# Designing a binder against a PadR-family regulator from Bacillales

## The target and its site

The target is a transcription regulator PadR N-terminal domain-containing protein from Bacillales. PadR-family proteins are bacterial regulators that typically bind DNA through a winged-helix domain.

Target sequence: MSIQIVILGLLKEKEYHPYEMKKVILEHKWDQLFPVTDGNLYHAIRKLEKHKWIQAEKQEQVNNRPNRTVYQITDEGKHQLSEEIIEVFKKRMPEPRSLYPALLFIESPEIPAASEHIKAWISELKAESELQHDYQSVIPNLIQEHYKGLNEFYMNWFMKILQALEEKK

The binder is a minibinder, a small helical protein, and its first version is the template for the mutants below.

Starting design: SKEEEARAELKKELAKLRKKAPEFINKKEQTIEEIKAALKEVYRILDKLPDLNMSGYGMTLRFQRDVLKLMLAKAEQ

The two are predicted to dock like this:
């Protein structure tokens, strides 16, 4: 899920203690994109460790503080991260902000598959934008106008994402 | 393939519902049970779209769902 992508993505860059990961998420306001609590963060970490996508590194005492467990991503974890990033674009969930974790951590290996899914998504949105129904009252027509406006906005936004991903290859 | 056949069948169901729902919404009177039945059909199709990677085809049904939900809320007052 989205918190798994963030954890694996952070650990792909460097080793982290769970508290450090939470601090990064809060500093970047990513908790506004998905809920982050101590409970769901540590639960996700235990789950990723059980799958062997991350592993605990032996810790040493630092400055008379209690020992701290740091985690690192495994090769299986890097593969899982790539699969989850691509899966976000494949699913095409109606809430486009569900893309944000995948967009934050997508790199060159994922771009070809993600781009194909975005192209298919744009095509679906274009087909929907051509539909129009005449309702006999004001409110249904206003709701239709609202959804059509959102559809056109997201279609244009996805075209910009596609261009950005193609430039980053 | 079986997936391509499932997608084609879902597109046919989608097209039928896209036509039926406006006709229902435009009727002068609907019962609570009729509105609930219309909503059930819209939800059934919407729930299938992600599993077949067709979520982008859902805009029309999502606004029809929202209209039907408002109709139901008004009818239940």
């Amino acid at each position: 899920m989205s918190i798994q992508i963030v954890i694996l993505g952070l650990l792909k860059e460097k080793e982290y203690h769970p508290y450090e990961m939470k601090k990064v998420i809060l500093e970047h306001k990513w908790d506004q994109l998905f809920p982050v609590t101590d409970g769901n963060l540590y639960h996700a970490i235990r789950k990723l460790e059980k799958h062997k996508w991350i592993q605990a590194e032996k810790q040493e005492q630092v400055n008379n503080r209690p020992n701290r467990t740091v985690y690192q991503i495994t090769d299986e974890g890097k593969h899982q991260l790539s699969e989850e990033i691509i899966e976000v674009f494949k699913k095409r969930m109606p809430e486009p902000r569900s893309l944000y974790p995948a967009l934050l951590f997508i790199e060159s290996p994922e771009i070809p598959a993600a781009s194909e899914h975005i192209k298919a998504w744009i095509s679906e949105l274009k087909a929907e934008s051509e539909l129009q129904h005449d309702y006999q009252s004001v409110i249904p027509n206003l709701i239709q106008e609202h959804y059509k406006g959102l559809n056109e906005f997201y279609m244009n936004w996805f075209m910009k994402i596609l261009q950005a991903l193609e430039e980053k290859k | 393939s079986k997936e391509e056949e499932a997608r084609a069948e879902l597109k046919k169901e989608l097209a039928k519902l896209r036509k039926k729902a406006p006709e229902f919404i435009n009727k002068k009177e609907q019962t609570i049970e009729e509105i609930k039945a219309a909503l059930k059909e819209v939800y059934r199709i919407l729930d299938k779209l992600p599993d077949l990677n067709m979520s982008g085809y859902g805009m029309t049904l999502r606004f029809q769902r929202d209209v039907l939900k408002l109709m139901l809320a008004k009818a239940e007052q």

The site combines helical surface with two loops. Target helix residues E124 and E128 offer negative charge, while P140, I143, Q144, Y147 and N151 form a mixed greasy and polar face. The loops contribute R92 on one side and L131, H133, D134, Y135 and Q136 on the other.

The binder meets this site mainly with helices 1 and 3. On helix 1, R18 forms a salt bridge with target E128, and P22, I25 and N26 lie near the 133–136 loop. Helix 3 covers the rest, from S55 near R92 to V67 beside P140 and I143. All structures and outcomes here are a prediction model's output; no experiment has tested them.

## Helix 1 at the Y135 loop, and the face of helix 3

The first mutant carries N26K, on binder helix 1. Predicted affinity falls, and the template is unchanged. In the template, the N26 side chain hydrogen-bonds to the backbone of target D134 and Q136 and touches Y135 and Q136. The model finds no reliable placement for K26, perhaps because lysine is too long for a spot that held compact asparagine.

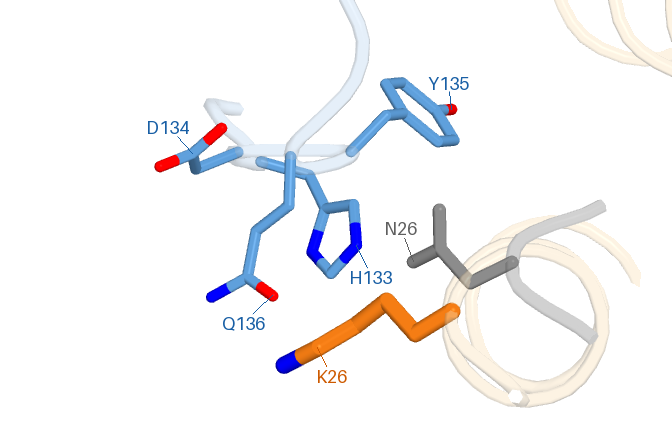
N26K on the binder, with the old side chain in gray, the new one in orange and target residues H133, D134, Y135 and Q136 in blue. Dashes in these pictures mark polar contacts in a single prediction; the text follows the consensus of the predictions, so the two can differ.

The next mutant joins two helix 3 mutations, S55E + T60N. Predicted affinity falls, so neither is kept. S55 had bonded through its side chain to the backbone of target R92, and T60 had bonded to E128 through both backbone and side chain. Neither new residue is placed with confidence. Charge alone would not foretell this, since glutamate should suit the positive R92, and the pair cannot be separated.

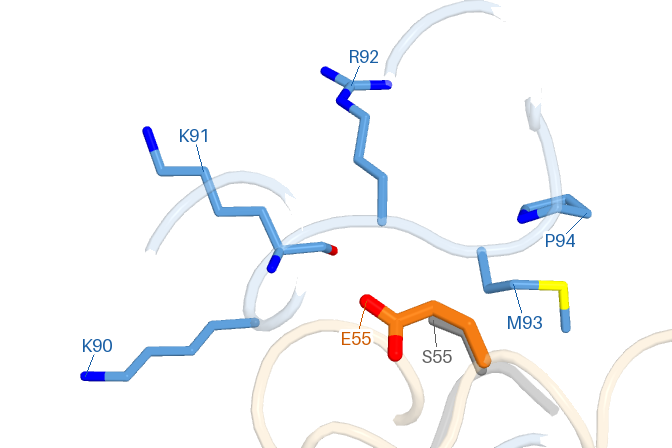
S55E on the binder, near target residues K90, K91, R92, M93 and P94.

R7K changes a helix 1 residue that sits away from the target. Predicted affinity rises, and K7 enters the template. Neither side chain has a steady target contact, and both are positively charged. Elsewhere the model even loses a hydrogen bond from N26 to D134 and one from S55 to R92, so the contacts do not explain the gain.

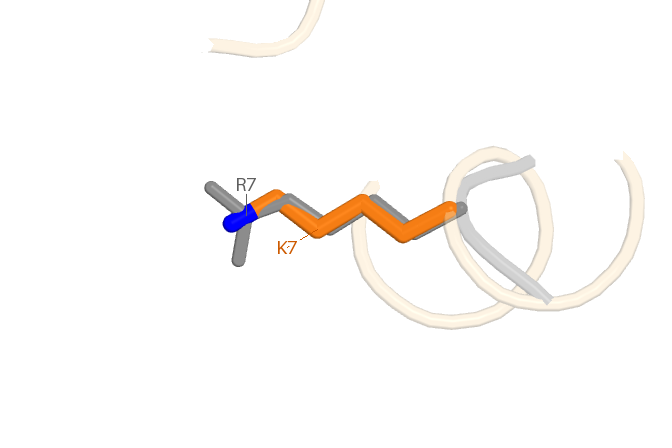
R7K on the binder, with no target residue close enough to be drawn.

S55Y + F63W places larger aromatic residues at two helix 3 positions. Predicted affinity falls sharply, and the template stays as it was. S55 had been hydrogen-bonding to the backbone of target K91 and touching R92, while F63 lay against Y135, Q144 and Y147. Neither replacement settles into a trustworthy position. Added bulk is a plausible cause, though the result cannot say at which position.

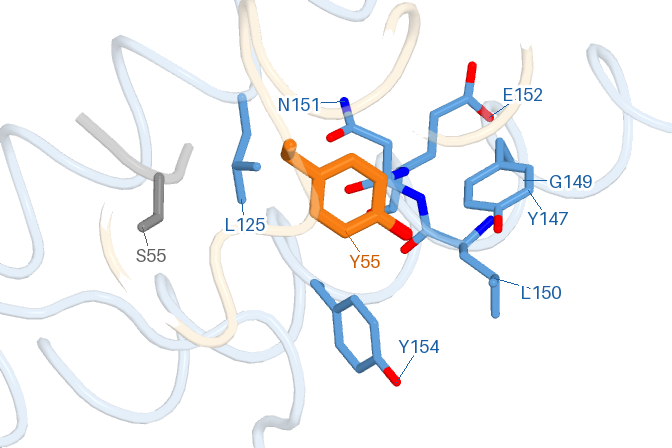
S55Y laid onto the template's pose, with target residues L125, Y147, G149, L150, N151, E152 and Y154.

## The surface around Y135 and Y147

P22A + F63H changes one residue on each contacting helix. Predicted affinity rises sharply, and both mutations join the template. A22 keeps the contact with target H133 but gives up the one with Y135. H63 still touches Y135, Q144 and Y147, and adds I143 and a hydrogen bond to Y135. Nearby, I25 reaches P140 and N26 regains its bond to D134, while M59 loses K148. Histidine probably helps by keeping an aromatic ring while adding polarity, but the share owed to P22A is unknown.

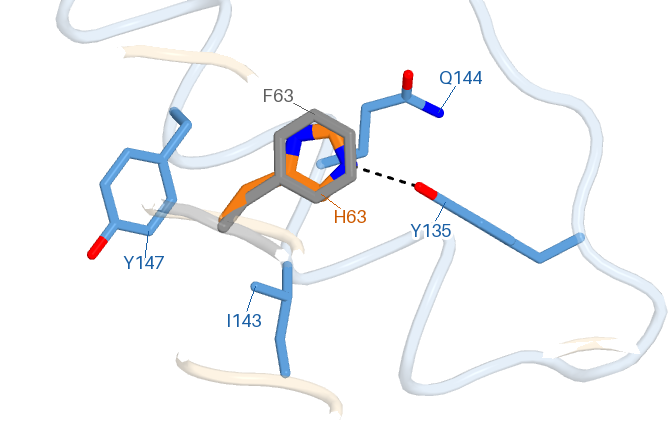
F63H on the binder, with target residues Y135, I143, Q144 and Y147.

A22D + H63K revisits the same two positions. Predicted affinity falls steeply, and A22 and H63 remain. Neither D22 nor K63 has a dependable placement, so the modelled contacts with H133 and around Y135 can no longer be relied on. Lysine can hydrogen-bond but has no aromatic ring, which may matter beside two tyrosines.

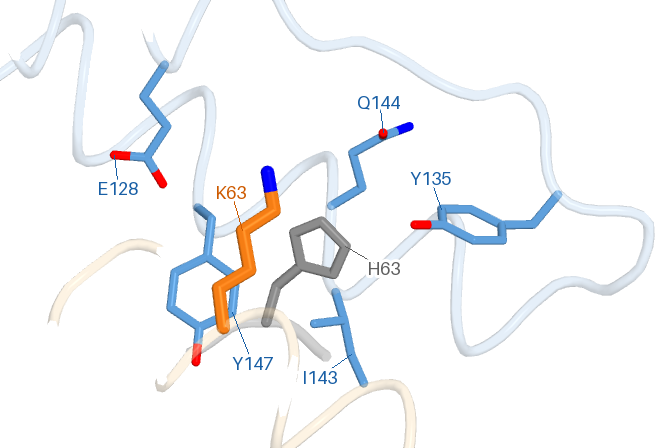
H63K on the binder, with target residues E128, Y135, I143, Q144 and Y147.

A22R + H63E tries the opposite charges. Here too, predicted affinity falls by a wide margin, and the template holds. The model is unsure of both side chains. Glutamate, like lysine, is charged and lacks a ring, so reversing the charge brings no rescue; again, A22 changed at the same time.

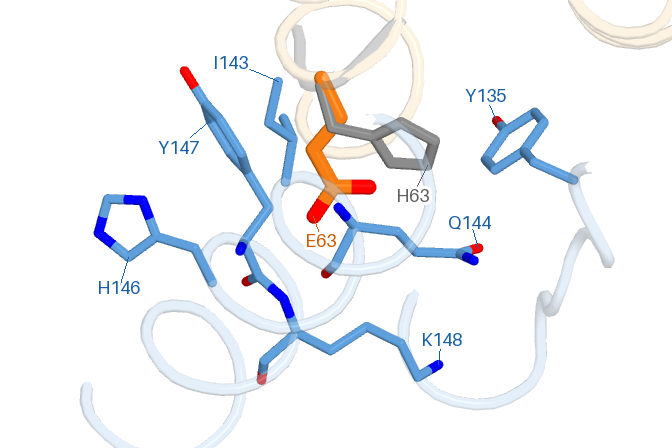
H63E laid onto the template's pose, with target residues Y135, I143, Q144, H146, Y147 and K148.

## Across the helices and their supports

N26Q + D51I pairs a helix 1 contact residue with a helix 2 position that does not touch the target. Predicted affinity falls sharply, and both mutations are dropped. Q26 loses the bonds to the backbone of D134 and Q136, along with the contacts to Y135 and Q136. Glutamine has the same amide group as asparagine on a longer chain, so length may be the problem. D51 has no steady contact before or after, and its part remains open.

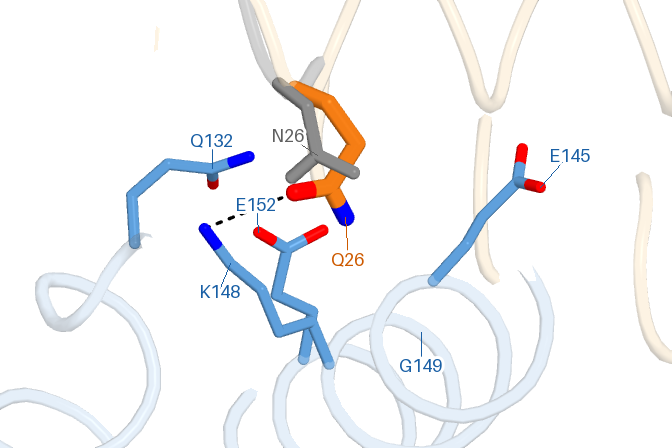
N26Q with the old binder laid onto the new pose, and target residues Q132, E145, K148, G149 and E152.

Y57F + V67T makes two modest changes on helix 3. Predicted affinity drops a long way, leaving the template intact. Y57 had rested against target E124, and V67 against P140 and I143; neither replacement is placed with confidence. Threonine is more polar than valine and may suit that greasy patch less well, but the loss of tyrosine's hydroxyl could matter too.

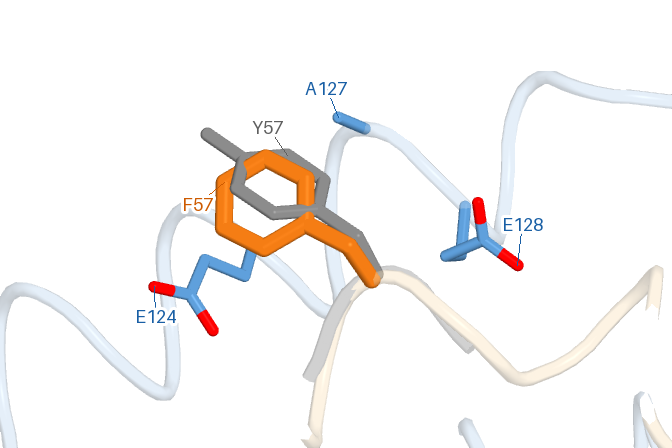
Y57F laid onto the template's pose, with target residues E124, A127 and E128.

R62F, also on helix 3, swaps a charged chain for an aromatic one. Predicted affinity holds level, and R62 is retained. Both side chains touch target P94 and Y147, and with phenylalanine M59 also reaches L150. The preserved contacts fit the flat result, suggesting that positive charge is not essential here.

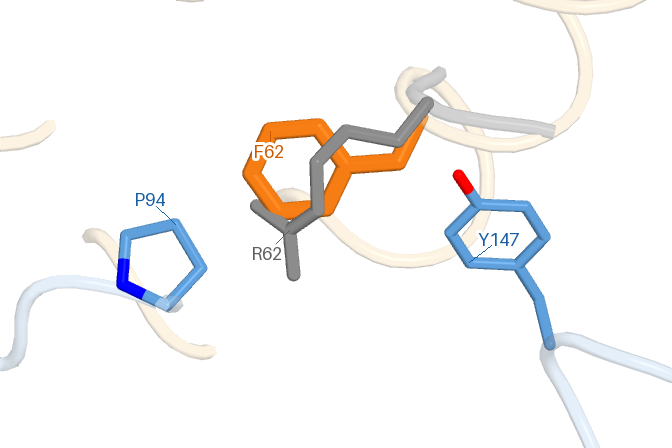
R62F on the binder, with target residues P94 and Y147.

N26H + R65I alters both contacting helices. Predicted affinity falls sharply, so neither is carried forward. R65 had hydrogen-bonded to target Y147, something an isoleucine side chain cannot do. H26 also lacks a reliable placement in the spot where N26 had bonded to the loop, and the two effects cannot be divided.

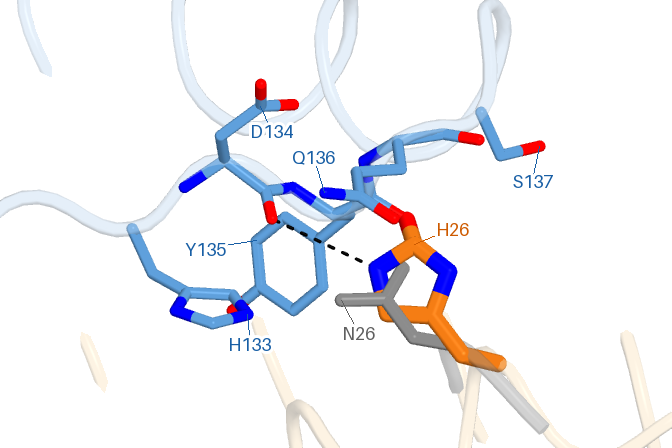
N26H on the binder, with target residues H133, D134, Y135, Q136 and S137.

E41K reverses a charge on helix 2. Predicted affinity falls sharply, and E41 stays. E41 makes no steady contact with the target, and K41 has no dependable position, so the interface offers no explanation. The lesson is that residues away from the target still cannot be changed freely.

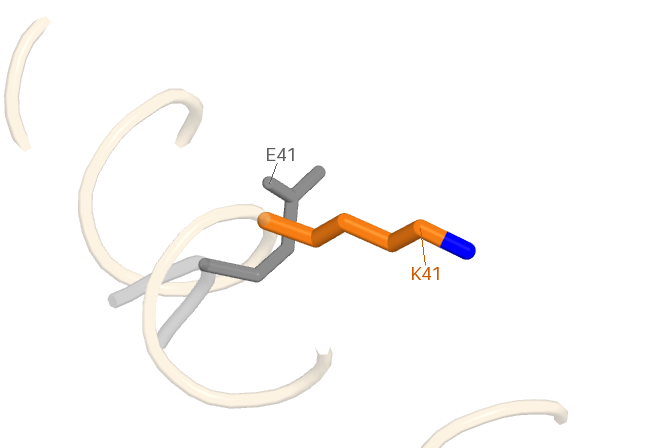
E41K on the binder, with no target residue close enough to be drawn.

T60R + R62V moves two neighboring helix 3 positions in opposite directions of size. Predicted affinity falls far below the template's, and both changes are discarded. T60 had bonded to E128, and R62 had touched P94 and Y147; neither new side chain is confidently placed. Arginine's positive charge might have suited E128, so its much greater bulk may be what hurts, although valine's shorter reach is an equal suspect.

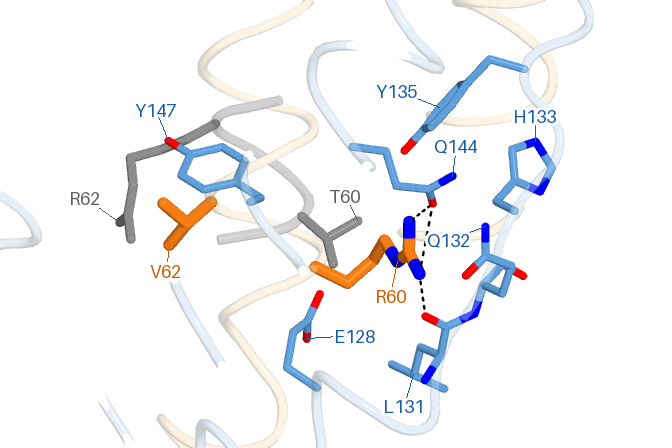
T60R and R62V on the binder, with target residues E128, L131, Q132, H133, Y135, Q144 and Y147.

## The two loops and the ends of helix 3

N26D returns to helix 1, this time alone. Predicted affinity is essentially unchanged, and N26 remains for now. D26 keeps the bond to the backbone of Q136 and the contacts with Y135 and Q136, while exchanging the bond to D134 for one to H133. Aspartate is about the size of asparagine, which probably lets it fit. Away from the mutation, P50 comes to touch target M93.

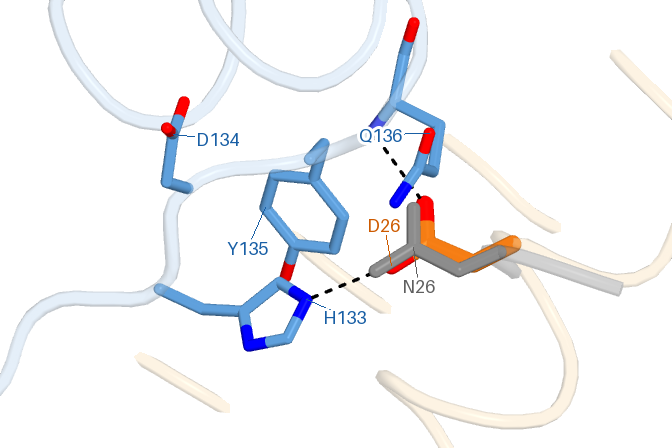
N26D on the binder as a single mutation, with target residues H133, D134, Y135 and Q136.

N53Q lengthens a side chain in the loop before helix 3. Predicted affinity falls sharply, and the template does not change. N53 touches target K90, whereas Q53 touches P94. M54 gains P96, L99 and W121, but G56 loses its backbone hydrogen bond to E124. The longer side chain may disturb this tight stretch, and the new greasy contacts do not make up for it.

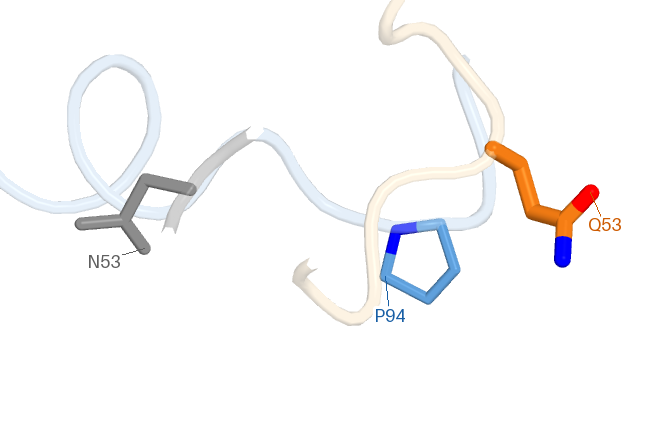
N53Q with the old binder laid onto the new pose, and target residue P94.

N26D + P50K combines the aspartate with a lysine on helix 2. Predicted affinity rises, and both mutations enter the template. D26 makes the same contacts as it did alone, and K50 touches target M93. Since N26D by itself changed nothing, the gain seems to need P50K, though P50K was not tried alone. The M93 contact is not a full explanation, because P50 also made it in the N26D mutant.

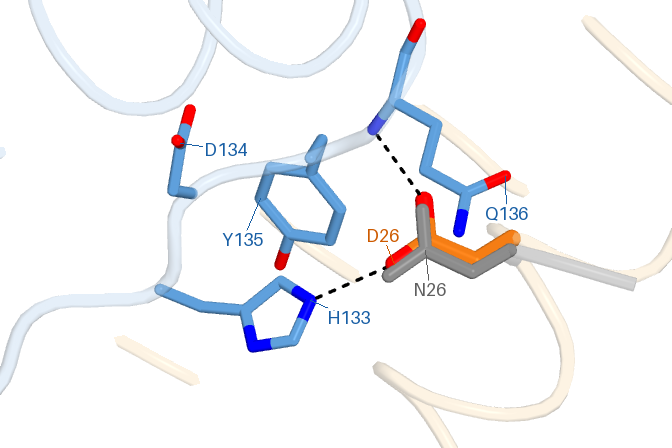
N26D on the binder in the N26D + P50K mutant, with target residues H133, D134, Y135 and Q136.

S55M + D66P changes both ends of the helix 3 contact surface. Predicted affinity stays about where it was, and neither is adopted. M55 touches R92 and adds M93. P66 still touches Y147 but loses D66's hydrogen bond to it, as proline's side chain has no polar group. K50 also leaves M93, R62 leaves P94, and R65 loses its bond to Y147. Gains and losses may simply cancel.

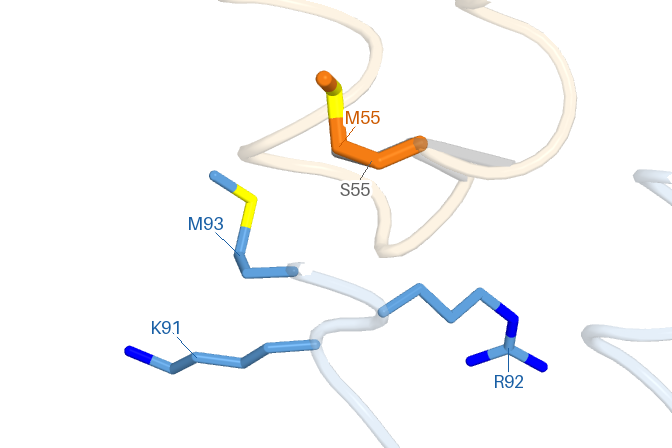
S55M on the binder, with target residues K91, R92 and M93.

T60N + V67M keeps one position polar and the other greasy. Predicted affinity does not move appreciably, and the template is retained. N60 keeps both kinds of bond to E128 and adds one to that residue's backbone. M67 holds P140 and I143 and adds I139, while A22 touches Y135 and M59 touches K148. Similar chemistry probably explains the tolerance; the extra contacts bring no predicted benefit.

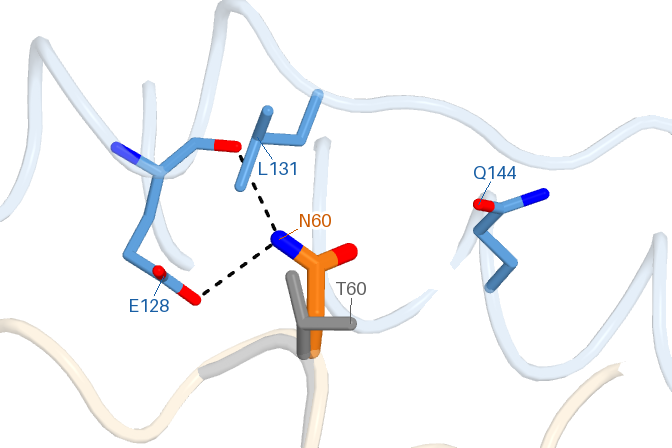
T60N on the binder, with target residues E128, L131 and Q144.

## The finished design

The best design overall is the N26D + P50K mutant, which also carries R7K, P22A and F63H. Its predicted affinity is far above that of the starting design, and its modelled interface is confident.

Final design: SKEEEAKAELKKELAKLRKKAAEFIDKKEQTIEEIKAALKEVYRILDKLKDLNMSGYGMTLRHQRDVLKLMLAKAEQ

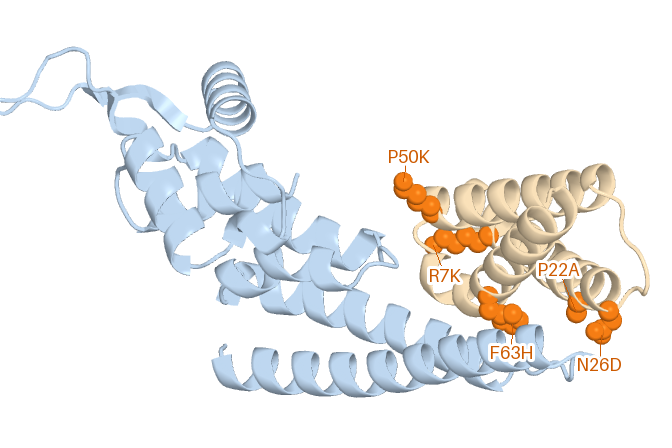
The whole final complex, with the target in pale blue, the binder in pale orange and the side chains that differ from the start shown as orange spheres.

## What this target wants from a binder

The predictions favor a polar aromatic residue at binder position 63, where histidine meets Y135, I143, Q144 and Y147. Tryptophan, lysine and glutamate all accompany large predicted losses there, though always beside a second mutation. At position 22, small alanine is the safe choice; aspartate and arginine appear only in those losing pairs.

Position 26 wants a short side chain that can hydrogen-bond to the 133–136 loop. Asparagine and aspartate serve about equally well, lysine does worse on its own, and glutamine and histidine fail in pairs. Position 60 favors a modest polar residue beside E128: threonine works, asparagine is tolerated in one pair but not another, and arginine is a risk.

Near P140 and I143, position 67 suits a greasy side chain such as valine or methionine. Position 62 accepts arginine or phenylalanine against P94 and Y147. At position 55, serine is sound and methionine is tolerated, while glutamate and tyrosine occur only in losing pairs. Asparagine is best kept at position 53, and R65 and Y57 are worth keeping until each is tested alone. R18, paired with E128, was never varied.

Finally, contacts are an incomplete guide. R7K helps and E41K hurts without a visible interface reason, and added contacts often bring no predicted gain. The predictions favor small, compatible changes, tested singly wherever a pair leaves the cause unclear.